# Side-chain substitutions in a minibinder against a bacterial DUF2442 domain-containing protein

Target sequence: MMHDIINAKYIDDYRIHLFFENSVNGILDFKEYINKKGLFSKFKDIDFFKNFYINKDIGTICWADNLDIAPETLYYKLTNENLPEWIEV

Starting binder: NIDPESLVVELPSGVLVVVSRAEVQSLFDTEEEAIEFLEKLIEEVESVADKLPKVGDKLIVDVEFNGKTYRGALFRKNNDIVVAQLFEVPQ

Structures and binding changes here are computed, not measured, with outcomes reflecting how a prediction model scores each interface.

## Step 1

Q: What does L7N do in a loop of the starting binder?

A: Predicted binding is improved, and L7N is carried forward. Leucine has no lasting contact with the target, whereas asparagine hydrogen-bonds to target D68 and the backbone of target N66. Its amide probably suits this polar loop. Binder R71 also gains a hydrogen bond to the target's W86 backbone.

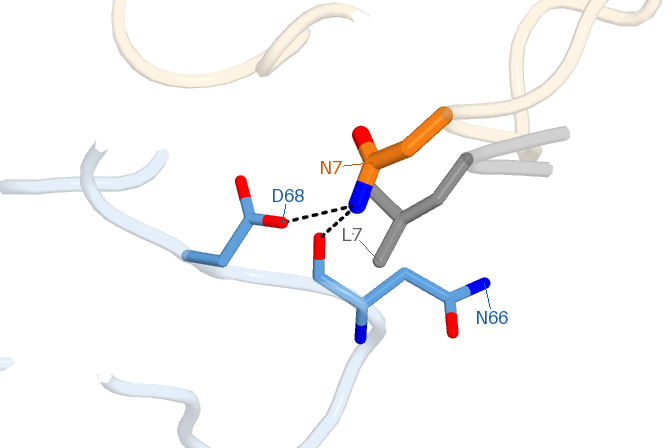
L7N, with the old side chain in gray, the new one in orange and target N66 and D68 in blue. Here and below, any dashes link polar atoms that lie close in one sampled model; a bond that most other predictions lack is treated as absent in the text.

## Step 2

Q: How do the loop substitutions E5S/F87M fare?

A: Predicted binding is unchanged, so neither is kept. Binder position 5 bonds to target N66 through its backbone, which serine also supplies. Binder position 87 trades packing against target L83 for W86, while binder F75 loses target E72.

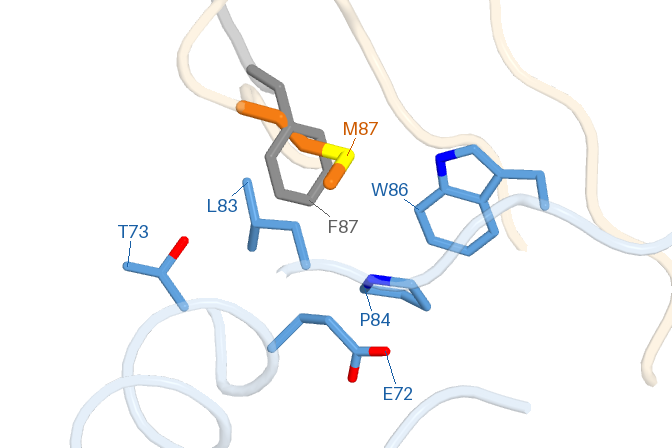
F87M with target E72, T73, L83, P84 and W86.

## Step 3

Q: What follows from I81M in the binder's fifth strand?

A: The variant is comparable by the score, and I81 stays. Both hydrophobic side chains rest against target I58. An added contact between that residue and binder V18 brings no evident benefit.

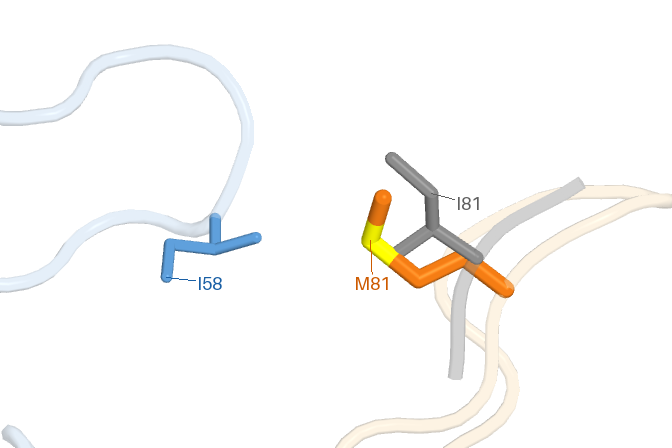
I81M beside target I58.

## Step 4

Q: What happens with F75L/Q85S, in the fourth strand and a loop?

A: Predicted binding is weaker, and the pair is dropped. Binder F75 reaches target M1, M2 and E72, but leucine reaches only M2. Binder Q85 lies against target A70 and E72 and hydrogen-bonds to T73, while serine touches target I87 instead. Either shortened side chain could be responsible, and other contacts rearrange too.

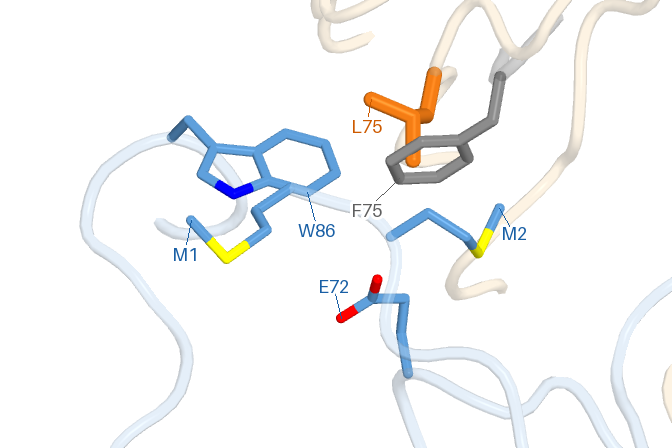
F75L with target M1, M2, E72 and W86.

## Step 5

Q: Does removing a loop charge with E5Q matter?

A: Predicted binding stays about level, and E5 remains. Glutamine preserves the backbone hydrogen bond to target N66, suggesting that the charge contributes little.

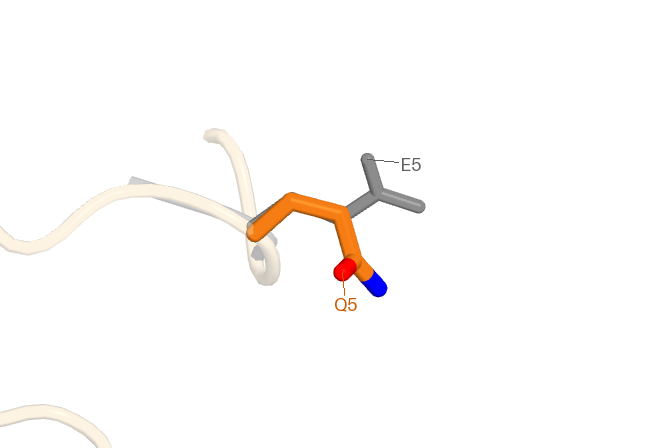
E5Q, with no target residue close enough to draw.

## Step 6

Q: How does E5N/K58V, in a loop and the third strand, compare?

A: It roughly ties the best design so far by the score and is set aside. The backbone bond from binder position 5 to target N66 persists. Binder K58 has no steady partner here, and valine only grazes target W86.

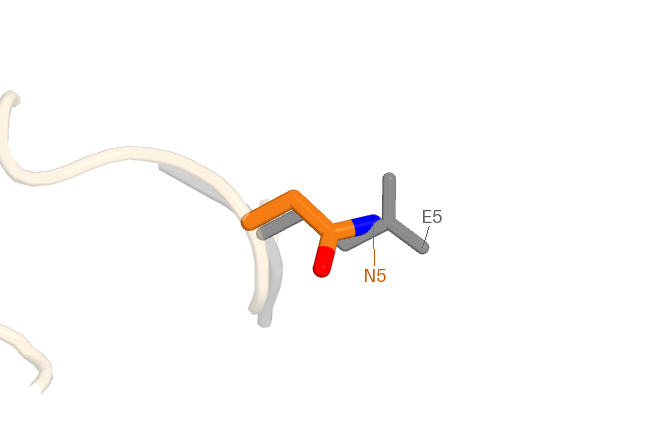
E5N, with no target residue near enough to show.

## Step 7

Q: What does the charge reversal E39K do in the second helix?

A: Predicted binding is unchanged, and E39 stays. Neither side chain consistently meets the target, which probably explains the tolerance.

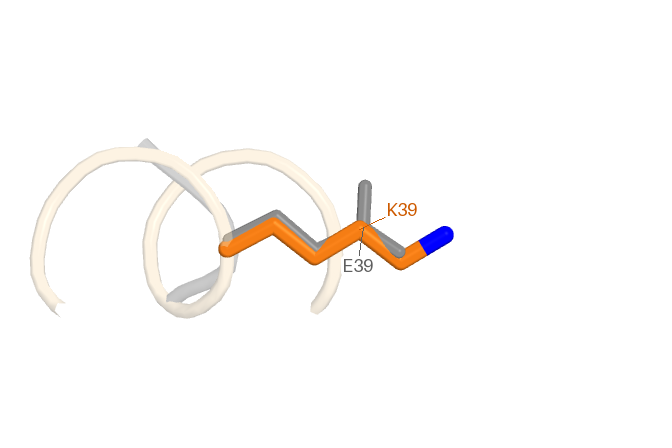
E39K, with no target residue within drawing range.

## Step 8

Q: What is the effect of E5H/D29Q, both in loops?

A: The pair leaves predicted binding about the same and is not adopted. Histidine keeps the backbone bond to target N66. At binder position 29, a salt bridge to target K37 becomes a hydrogen bond, so a polar link survives. Binder F87 also picks up target E72.

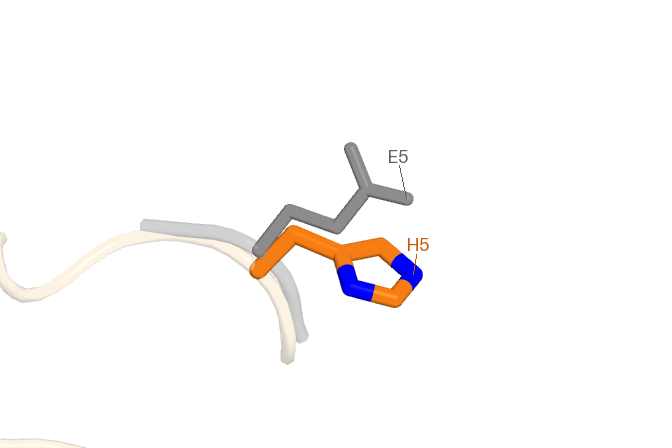
E5H, with no target residue close enough to include.

## Step 9

Q: How does V82E in the fifth strand fare?

A: Predicted binding is much stronger, making this the best design so far. Valine has no stable target contact. Glutamate lies along target A70, P71 and E72 and hydrogen-bonds to the E72 backbone. Backbone NH groups at the start of a helix often welcome a carboxylate, which may outweigh repulsion from the acidic target E72 side chain.

The pose also shifts, so the benefit may be distributed. Binder R21 gains a hydrogen bond to the target's D65 backbone, and binder E23 gains one to target T73. Binder R71, F75 and K77 lose their links to target W86, M1 and I58, respectively.

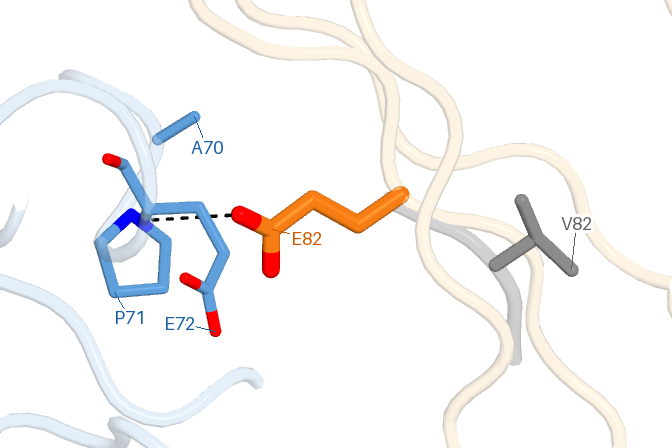
V82E with target A70, P71 and E72, the old binder overlaid on the new pose.

## Step 10

Q: What comes of N7A in the binder loop?

A: The variant is far inferior by the score, and N7 is retained. Alanine lacks the amide that bonds to target N66 and D68. That is a plausible cause, but the modelled placement is too uncertain to reveal the new contacts.

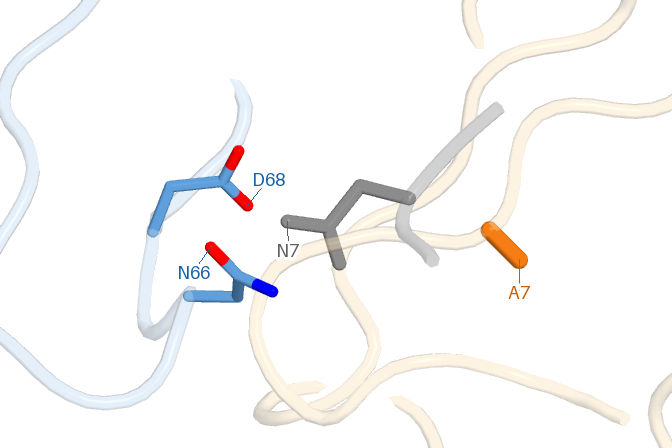
N7A with target N66 and D68, the variant overlaid on the earlier design's pose.

## Step 11

Q: What about Q25M/F28Y, in the first helix and the following loop?

A: Predicted binding is greatly reduced, and both are discarded. Methionine still touches target L39 but loses glutamine's hydrogen bond to its backbone. Either ring at binder position 28 merely brushes target K37. Binder E23 also loses packing against target T73, and binder Q85 its bond to the target's E72 backbone. The missing bonds may matter, but neither substitution is tested alone.

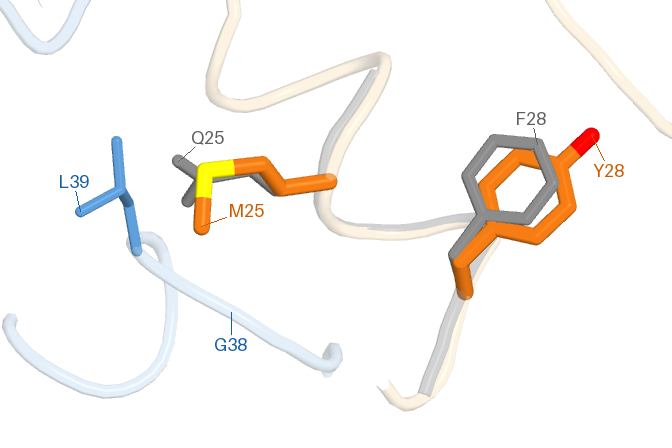
Q25M/F28Y with target G38 and L39.

## Step 12

Q: Does E44K in the second helix make a difference?

A: Predicted binding is essentially unchanged, and the best design so far stands. Neither glutamate nor lysine holds a contact with the target.

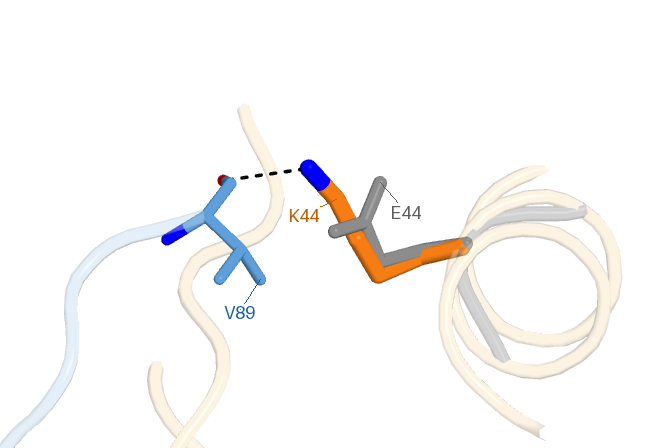
E44K with target V89, the old binder overlaid on the new pose.

## Step 13

Q: How does E44K/K58I, in the second helix and third strand, compare?

A: It is superior by the score, and both substitutions are carried forward. Binder K58 only skims target M1, whereas isoleucine settles against target M2. Binder F75 adds contacts with target Y76 and L83, while binder K44 scarcely reaches target V89. Since E44K alone is neutral, the gain probably comes from hydrophobic packing brought by K58I, although a joint effect is possible.

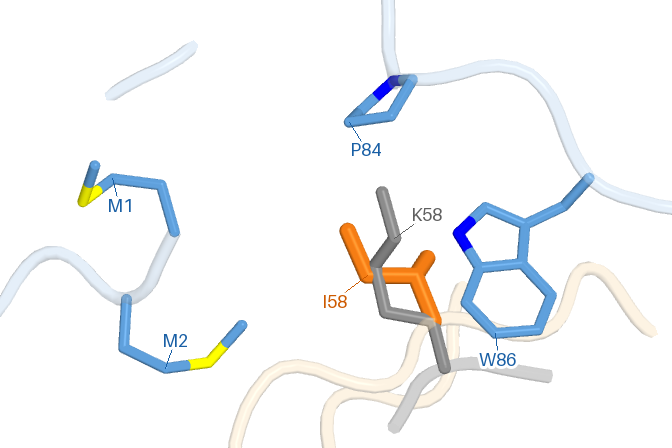
K58I with target M1, M2, P84 and W86.

## Step 14

Q: What does I58F do in the binder's third strand?

A: Predicted binding is reduced, so isoleucine stays. The ring meets target L83 instead of M2, and binder Q85 loses its bond to the target's E72 backbone. Shape seems to matter here as well as hydrophobicity.

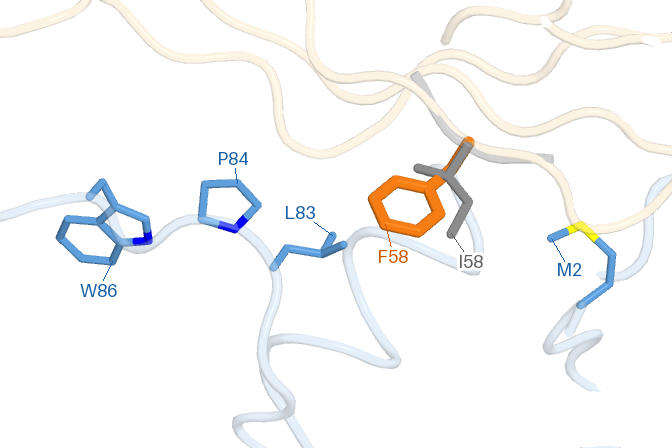
I58F with target M2, L83, P84 and W86.

## Step 15

Q: What results from F75V in the fourth strand?

A: Predicted binding is much weaker, and F75 is kept. The ring spans target M2, E72, Y76 and L83, while valine hardly reaches even E72. Binder E23 and A84 also lose contact with target T73. Valine is probably too small to cover this largely hydrophobic patch.

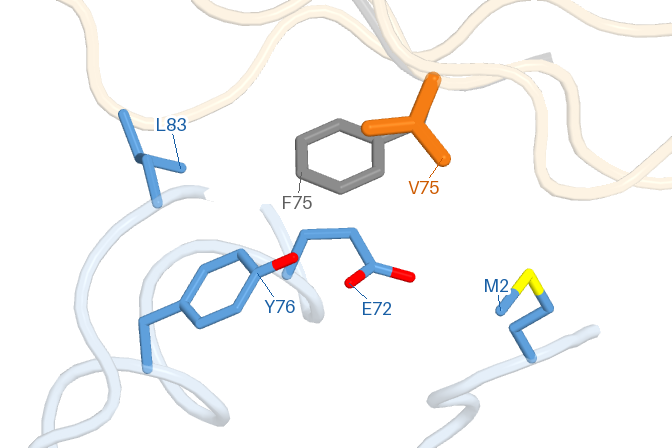
F75V with target M2, E72, Y76 and L83.

## Step 16

Q: How does I58V/K77R, in the third and fourth strands, fare?

A: The pair is inferior by the score and is not kept. Valine loses isoleucine's contact with target M2. Arginine still touches that methionine and bonds to the target's I58 backbone, but gives up lysine's salt bridges to target D4 and E72. Binder E82 also loses its bond and packing with target E72. Either substitution could account for the decline.

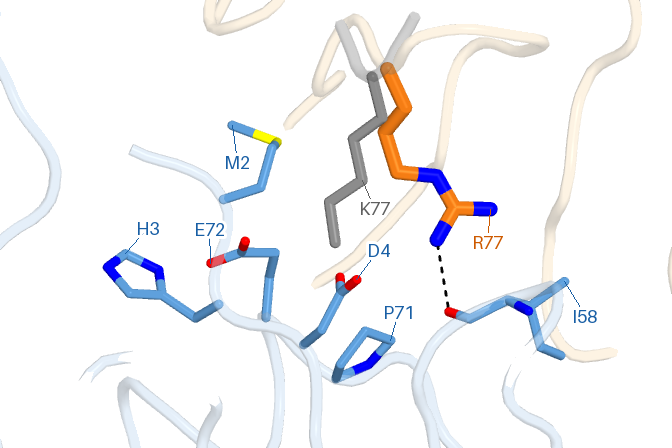
K77R with target M2, H3, D4, I58, P71 and E72.

## Step 17

Q: What happens with E82Y in the fifth strand?

A: Predicted binding is sharply reduced, so E82 remains. Tyrosine keeps contact with target P71 but bonds to the backbone of target I58 instead of E72. Binder E23 loses target T73, and binder Q85 packs against that threonine while losing its bond to target E72. With valine also faring poorly, this position appears to favor a carboxylate at the start of the target helix.

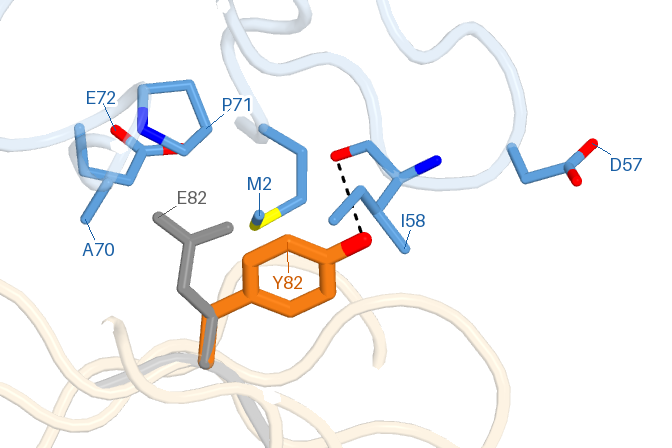
E82Y with target M2, D57, I58, A70, P71 and E72.

## The best design overall

The design from step 13 carries L7N/E44K/K58I/V82E. Its predicted binding is much stronger than the starting binder's, and its interface is modelled with confidence.

Final binder: NIDPESNVVELPSGVLVVVSRAEVQSLFDTEEEAIEFLEKLIEKVESVADKLPKVGDILIVDVEFNGKTYRGALFRKNNDIEVAQLFEVPQ

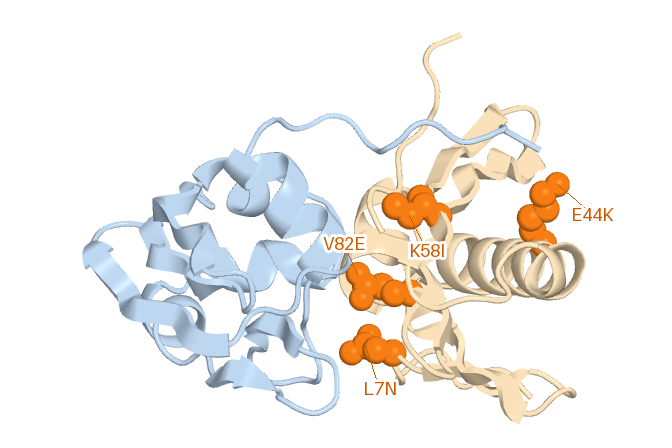
The final complex, with the target in pale blue, the binder in pale orange and side chains that differ from the start as orange spheres.

## What this target wants from a binder

The predictions favor polar side chains that reach the target's backbone: binder N7 at target N66, binder E82 at target E72 and, less certainly, binder Q25 and Q85 at target L39 and E72. Binder residues 20 to 23, never varied here, add contacts around target L39, F40 and D68.

They also favor well-fitted hydrophobic groups around target M2, with isoleucine at binder position 58 and phenylalanine at 75. Binder K77 pairs with target D4 and E72, though its contribution is not isolated. Binder positions 5, 39, 44 and 81 tolerate the replacements tried.

By these predictions, the changes to avoid are removing the amide at binder position 7, shrinking the side chain at 75, placing phenylalanine at 58, and using valine or tyrosine at 82.